Mutating a nanobody against Azoarcus cytochrome c

The starting design is a 112-residue nanobody (VHH) that sits against helices and loops of cytochrome c from Azoarcus, using all three CDRs and part of its framework.

Target sequence: MRRAHLIALPALLALLGMAQPAQADPRMDYMLHCSGCHRPDGSGAPHAGVPSLVGRMGYFARSAEGRDYLIRVPGTANSPLDHAATARVLNWMMDNFSPAERPAGYQPYTEAEVAEVRANWLSNAADVRMKLVAEMKQHGYPVD

Starting nanobody: EVQLVESGGGLVQAGGSLRLSCVASGIDIGLYYIAWYRQPPGNERDWVATIFRSLTNYADSVKGRFTVSRDNAKNTLYLQMNSLEPEDTATYYCWDSFPEIWGQGTLVTVSS

Here is the predicted structure of the unmutated complex.
């Protein structure tokens, strides 16, 4: 019986199966899916209605509504990223663009949290953002 | 106007327990990150514990001994402090994340 081709095929598949795919790098996911509007450094284009993330994003995370807003915006919620990748990108953005503005005892986004909130994405994101920013300004936070 | 008022501080012997309260007005503490800080005599303010929704987070120095909780109906934050040590001696402050507001503090003294 000629089993040499069958043995070689399973061994080749086993080698491929032992190499687990790396999780997507959240920096690469930001570059591919977010940086076209927010730029690689998170600066955005405020004059064109794309807000800066730098020194600002963390203030949104100080309230339940603001934390959920960051998931619910169409740019986040409707991206092609799965829930786990979305959580990783949001965490990377928070760590890199606005670490100092996060609340004391801040906890990273999780896949489960993204999955729960993302289904309720915002068709009125600009109105919700305007409300959140007005509240932040009323209390002296430097957010536009 | 947002106000935070701490109470429940006092003198306690090492190994003892104490429960602090922080009554909030002008905000719904259920919507924000709410925390306890402490300032030991002659030192900087240190973060102690935070509660947000169902999530709690603690400084390593208090894990397993302190429990943060809240009663949304009373708009009140609590800190249950067990197995107190002299190093826990400090003024304890309530802090709200939005707006960023501090209470006036309540003194806890742990005697050996």
């Amino acid at each position: 019986m000629r089993r040499a081709h069958l043995i070689a095929l399973p061994a080749l598949l086993a080698l491929l199966g032992m190499a687990q795919p790396a999780q997507a790098d959240p920096r690469m996911d930001y570059m591919l899916h977010c940086s076209g509007c927010h730029r690689p450094d998170g600066s955005g284009a405020p004059h064109a209605g794309v807000p800066s993330l730098v020194g600002r994003m963390g203030y949104f995370a100080r309230s339940a509504e603001g934390r959920d807003y960051l998931i619910r915006v169409p740019g986040t919620a409707n991206s092609p990223l799965d829930h786990a990748a979305t959580a990783r990108v949001l965490n990377w953005m928070m760590d890199n663009f606005s670490p100092a503005e996060r609340p004391a005892g801040y906890q990273p986004y999780t896949e489960a949290e993204v999955a729960e909130v993302r289904a309720n994405w915002l068709s009125n994101a600009a109105d919700v953002r305007m409300k959140l920013v007005a509240e932040m300004k009323q209390h002296g936070y430097p957010v536009d | 106007e947002v106000q935070l008022v701490e109470s429940g501080g006092g003198l306690v012997q090492a190994g003892g327990s104490l429960r602090l309260s922080c009554v909030a007005s002008g905000i719904d503490i259920g919507l924000y990150y709410i925390a306890w800080y402490r300032q030991p005599p002659g030192n900087e303010r240190d973060w102690v514990a935070t509660i947000f929704r169902s999530l709690t987070n603690y400084a390593d120095s208090v894990k397993g001994r302190f429990t943060v909780s809240r009663d949304n109906a009373k708009n009140t934050l609590y800190l249950q402090m067990n197995s107190l040590e002299p190093e826990d001696t400090a003024t304890y402050y309530c802090w709200d994340s939005f707006p960023e507001i501090w209470g006036q503090g309540t003194l806890v003294t742990v005697s050996s």

Residues are numbered sequentially along each chain, not by an antibody scheme. CDR1 lies along the target's Arg62 to Ala64, CDR2 reaches from the target's Arg67 and Asp68 to its loop at Ala104 to Gln107, and CDR3 meets its Arg62, Glu135, His139 and Tyr141. All structures and changes in binding described here are computed predictions, unconfirmed by experiment. Each variant mutates the working design, the best nanobody so far.

The first variant is L31I in CDR1, where Leu31 makes a backbone-to-backbone hydrogen bond with the target's Ala64. Predicted affinity decreases, so leucine stays. Ile31 makes the same bond, and the contacts do not explain the loss.

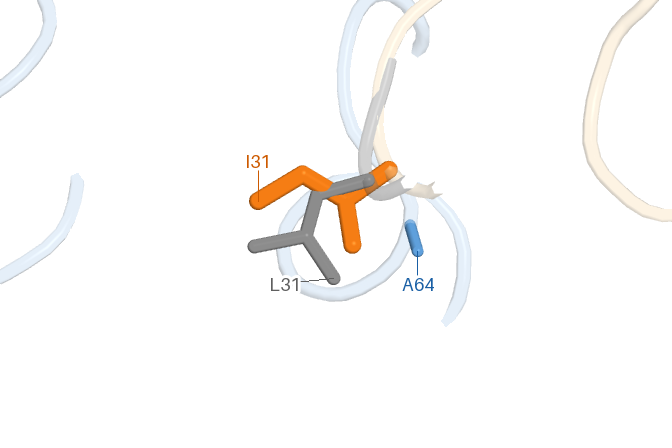
L31I beside the target's Ala64, with the old side chain gray, the new one orange and the target blue. Here and below, any dashes link polar atoms that lie close in one sampled model; the text counts only contacts that most of the models share.

In CDR2, N57K replaces an asparagine that hydrogen-bonds to the backbone of the target's Gly105. Predicted affinity is essentially unchanged, and the mutation is not kept. Lys57 rests against Gly105 and bonds to the backbone of neighboring Tyr106, apparently an even trade.

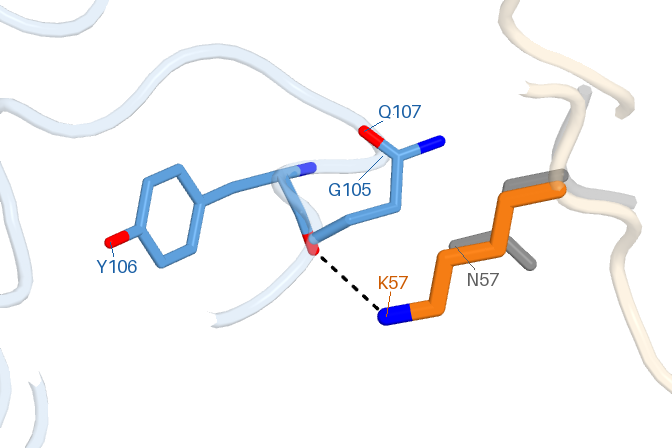
N57K with the target's Gly105, Tyr106 and Gln107.

Y32L and N57F change Tyr32, which touches the target's Ser63, along with the same asparagine. The modelled interaction gets much weaker, and both are dropped. The variant has no reliable pose, so its contacts cannot be read and neither mutation can be singled out.

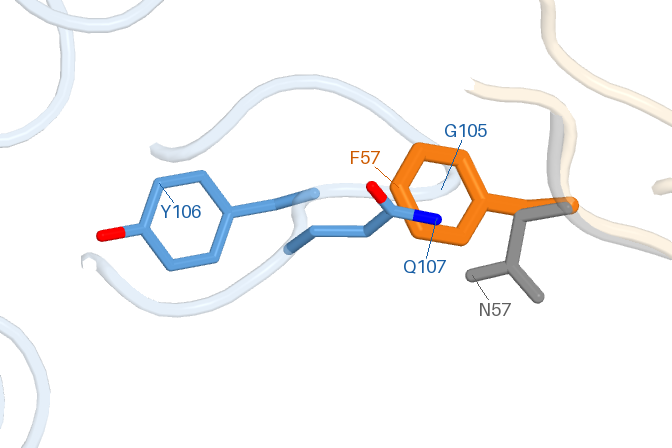
N57F, laid onto the earlier design's pose, near the target's Gly105, Tyr106 and Gln107.

The next variant combines L31R, Y33V and T56I. Leu31 and Thr56 bond through their backbones to the target's Ala64 and Gln107, respectively, while Tyr33 lies against the target's Arg62, Pro103 and Tyr106 and hydrogen-bonds to its Arg67. The predicted effect is strongly negative, and the starting design stands. The placement is too uncertain to suggest a cause.

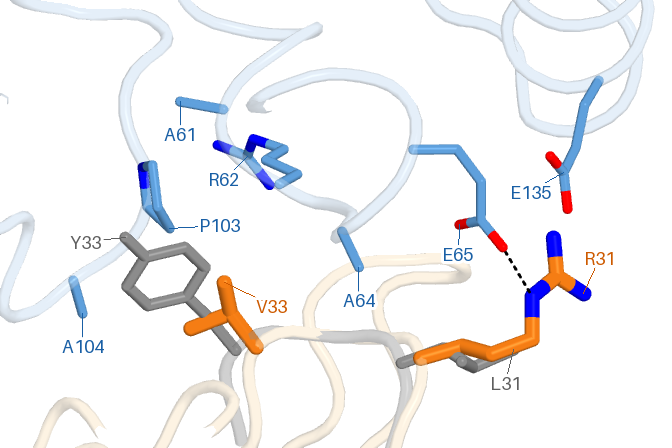
Y33V and L31R with target residues including Arg62, Ala64, Glu65 and Pro103.

L31R now comes with G30D and P99R. Gly30 has no stable target contact, Leu31 has its backbone bond, and Pro99 in CDR3 touches the target's His139. Predicted affinity increases, and all three enter the working design. Arg31 keeps the backbone bond and adds a salt bridge to the target's Glu65. Arg99 stays against His139 and pairs with the target's Glu135, while Asp30 finds no lasting partner. Matching two acidic residues plausibly outweighs losses elsewhere, including the binder's Trp95 leaving the target's Pro103 and Ala104, although no mutation is tested alone.

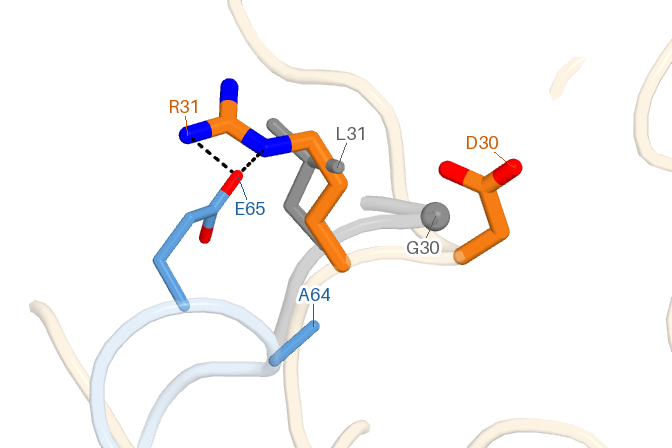
L31R and G30D with the target's Ala64 and Glu65.

Y33V alone removes the CDR1 ring that contacts the target's Arg62, Arg67, Pro103 and Tyr106. The modelled interaction gets stronger, and valine is carried forward. Val33 touches only Arg62 and Pro103, but gains a backbone-to-backbone hydrogen bond with Arg62. A compact nonpolar side chain may let the loop settle more comfortably, even with fewer neighbors.

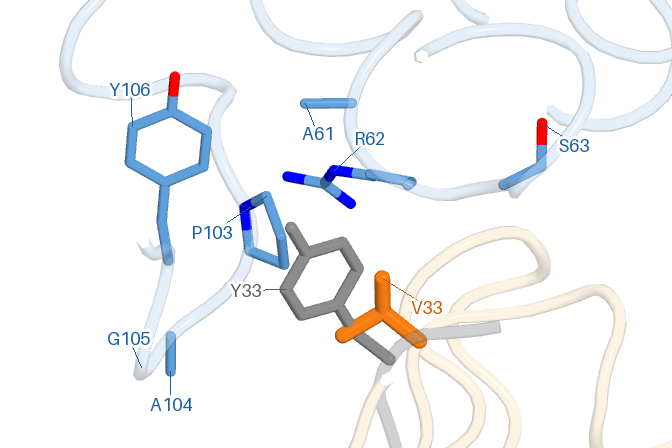
Y33V among target residues including Arg62, Pro103 and Tyr106.

R53V, S97V and F98N are made together. Arg53 touches the target's Ala64 and forms a salt bridge with its Asp68, and the backbone of Ser97 bonds to the target's Arg62 and Tyr141. Phe98 nestles among the target's Arg62, Ser63, Glu135, Met136 and His139, with its own backbone bond to Tyr141. Predicted affinity decreases sharply, and none is kept. No dependable pose emerges, though losing both a charge pair and a well-surrounded ring is a plausible cause.

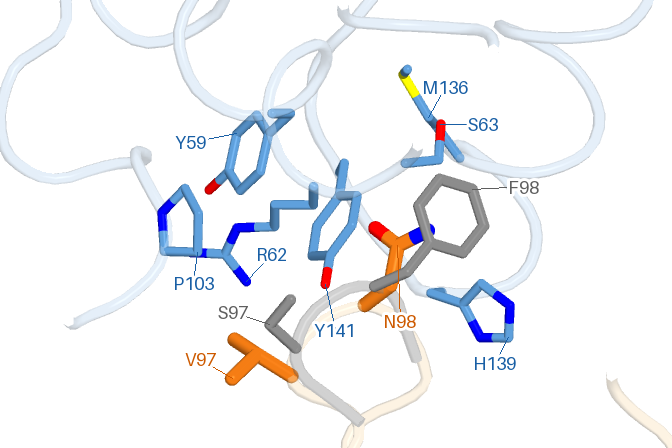
F98N and S97V, overlaid on the earlier design's pose, near the target's Arg62, Met136, His139 and Tyr141.

T56I by itself alters the CDR2 threonine whose backbone bonds to the target's Gln107. The predicted effect is negative, so the working design is unchanged. Ile56 retains that bond, leaving no evident reason in the contacts.

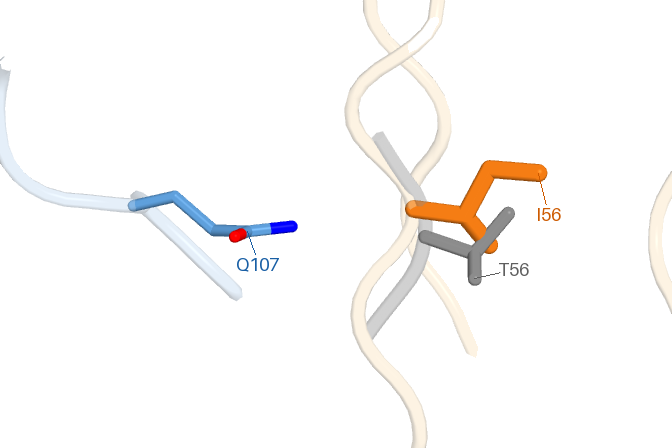
T56I beside the target's Gln107.

F52N and F98W replace two rings: Phe52, which lies on the target's Ser63, Ala64 and Arg67, and Phe98, between the target's Arg62 and the helix carrying Met136. This makes the modelled interaction much weaker, and both are discarded. Asn52 touches Ala64 and hydrogen-bonds to the target's Glu113, and Trp98 keeps most of its predecessor's neighbors. However, the pose shifts and the binder's Val33 loses its contacts. Either reduced packing at 52 or extra bulk at 98 could be responsible.

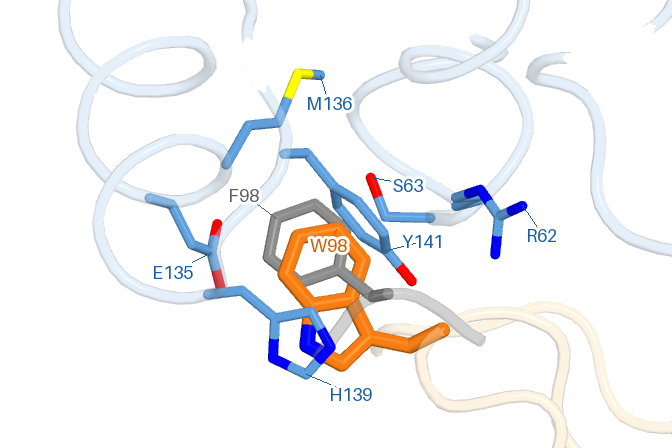
F98W with the target's Arg62, Ser63, Glu135, Met136, His139 and Tyr141.

V33T swaps a methyl group for a hydroxyl where Val33 meets the target's Arg62 and Pro103. Predicted affinity decreases, and valine stays. Thr33 preserves those contacts and adds a hydrogen bond to the backbone of the target's Ala61. That bond may not repay the cost of taking a hydroxyl out of water, which fits a preference for a small, nonpolar residue here.

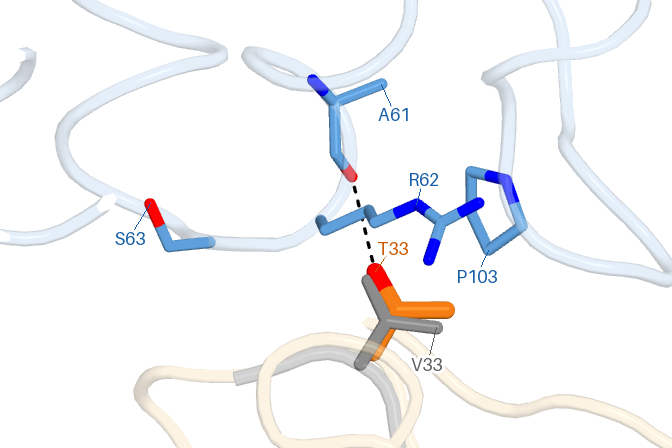
V33T with the target's Ala61, Arg62, Ser63 and Pro103.

F52L is paired with T56I, changing the ring on the target's Ser63, Ala64 and Arg67 and the threonine bonded to its Gln107. The predicted effect is positive, and both join the working design. Each new residue keeps the old contacts, while the binder's Tyr32 now reaches the target's Glu135 and the binder's Leu55 reaches Arg67. Since T56I alone was unfavorable, leucine is the likelier source of the gain, perhaps through a closer fit, though the two may act jointly.

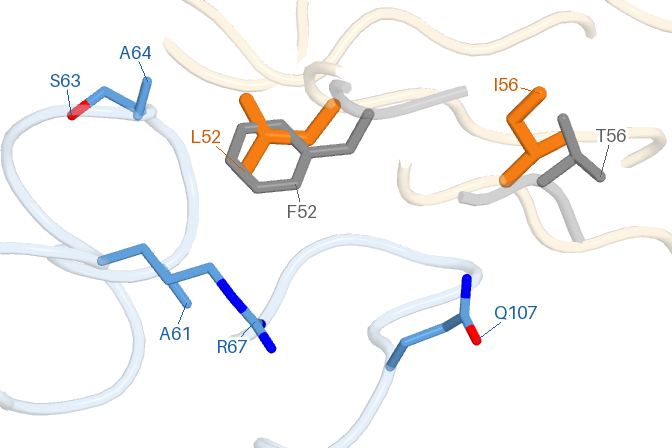
F52L and T56I with target residues including Ser63, Ala64, Arg67 and Gln107.

Another variant carries V33Y, R53M and L55H. Val33 sits on the target's Arg62 and Pro103, Arg53 pairs with the target's Asp68, and Leu55 leans on the target's Arg67. There is a large decrease in predicted affinity, and the set is dropped. Tyr33 regains its broad contacts, Met53 touches the target's Ala64 but cannot form the salt bridge, and His55 bonds to the target's Glu113 instead. Tyrosine has already fared worse than valine, and the lost charge pair probably adds to the cost.

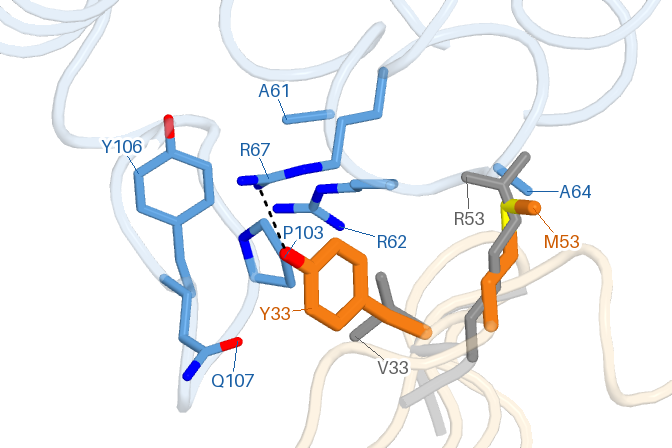
V33Y and R53M with target residues including Arg62, Ala64, Arg67 and Pro103.

L52G, I56L and F98Y alter Leu52 on the target's Ser63, Ala64 and Arg67, Ile56 at the target's Gln107, and Phe98 beside the target's Met136. The modelled interaction gets weaker, so none is adopted. Tyr98 keeps the ring's contacts and adds a hydrogen bond to the Met136 backbone, but Gly52 and Leu56 make no persistent contact. The CDR2 losses may mask whatever tyrosine offers.

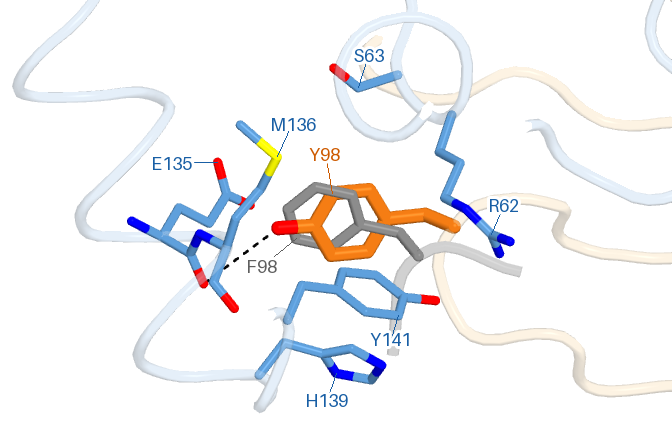
F98Y among the target's Arg62, Ser63, Glu135, Met136, His139 and Tyr141.

V33Y and R99P restore two starting residues, replacing the valine on the target's Arg62 and Pro103 and the arginine at its Glu135 and His139. The predicted effect is large and negative, and the working design stands. Pro99 still touches His139 but gives up the salt bridge. Tyr33 bonds to the target's Arg67, which the binder's Leu52 no longer reaches. Tyr33 also keeps the backbone bond to Arg62, so that bond alone is unlikely to explain valine's earlier advantage.

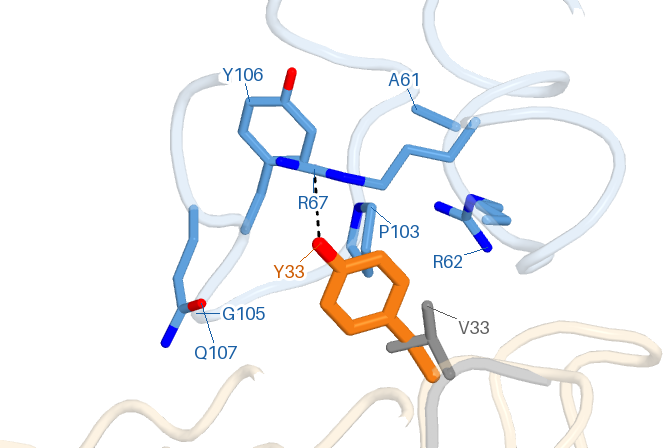
V33Y with target residues including Arg62, Arg67, Pro103 and Tyr106.

N57Y changes the asparagine that bonds to the backbone of the target's Gly105 and now also lies against that residue and Gln107. Predicted affinity decreases greatly, and asparagine is retained. Tyr57 touches the target's Gln107 and Thr110 and hydrogen-bonds to the latter, but the Gly105 bond is gone and the binder's Val33 leaves the target's Arg62 and Pro103. A rigid ring may displace the nanobody where flexible lysine could adapt and still bond to the loop backbone.

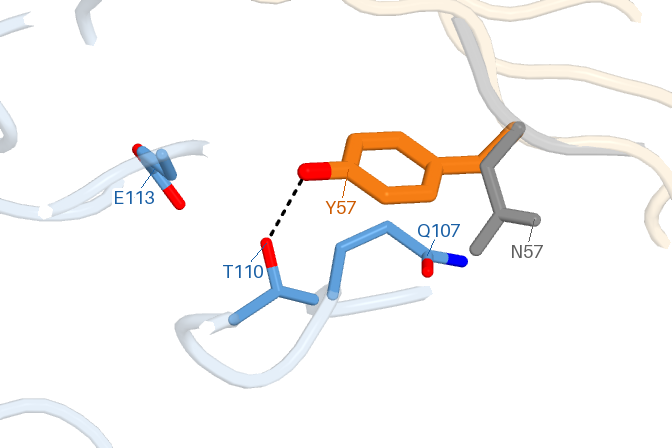
N57Y, with the old binder laid onto the new pose, near the target's Gln107, Thr110 and Glu113.

L55T, S97Y and F98L change Leu55 on the target's Arg67, Ser97 at the target's Arg62 and Tyr141, and the adjacent Phe98 ring. The modelled interaction becomes far weaker, and all three are set aside. Thr55 moves to the target's Gln107, and Tyr97 keeps its backbone bonds while reaching the target's Pro103 and Ala104. Leu98 loses the target's Ser63, Met136 and His139. An underfilled site at 98 is a reasonable explanation, but the other mutations may contribute.

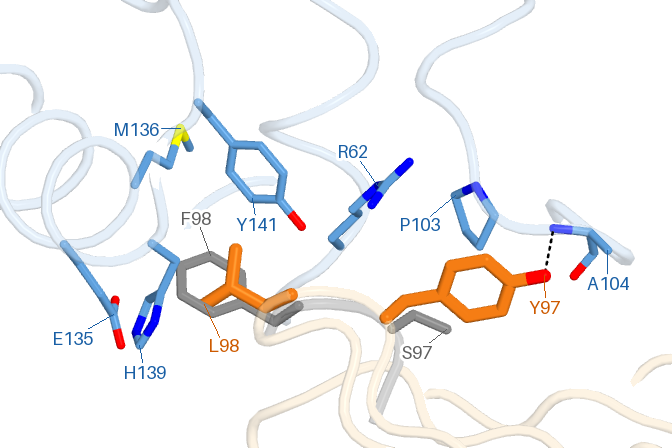
F98L and S97Y with target residues including Arg62, Pro103, Met136 and Tyr141.

The best design overall carries G30D, L31R, Y33V, F52L, T56I and P99R. Its predicted affinity is much higher than the starting design's, and its interface is modelled with confidence.

Final nanobody: EVQLVESGGGLVQAGGSLRLSCVASGIDIDRYVIAWYRQPPGNERDWVATILRSLINYADSVKGRFTVSRDNAKNTLYLQMNSLEPEDTATYYCWDSFREIWGQGTLVTVSS

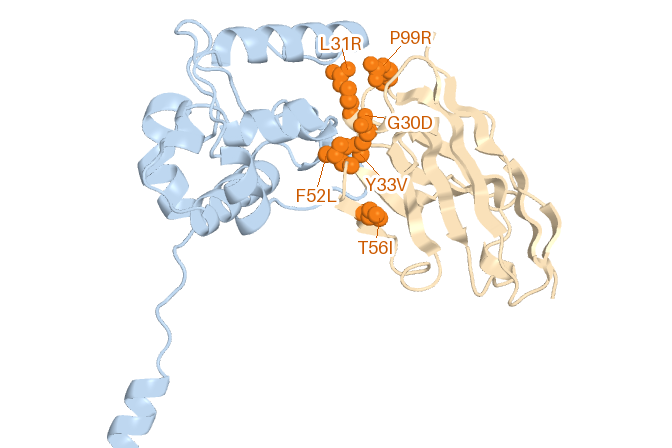
The final complex, with the target pale blue, the binder pale orange and side chains that differ from the start as orange spheres.

Against this target, the predictions favor complementary charges around a snugly packed center. The binder's Arg31, Arg53 and Arg99 pair with the target's Glu65, Asp68 and Glu135, respectively, and the binder's Glu100 pairs with the target's Arg62, although no pair is tested in isolation. For packing, they favor a small nonpolar valine at binder position 33, leucine at 52 (alongside isoleucine at 56), and probably a phenylalanine-sized ring at 98. Position 57 suits a polar side chain that can bond to the target's loop backbone, such as asparagine or lysine. Backbone hydrogen bonds from binder positions 31, 33, 56, 97 and 98 also carry the interface.

The predictions disfavor tyrosine or threonine at 33, an aromatic ring at 57, and isoleucine as a lone change at 31 or 56. On the less direct evidence of combined mutations, they also argue against removing the arginines at 53 and 99, stripping the nonpolar side chain from 52, or making 98 much larger or smaller.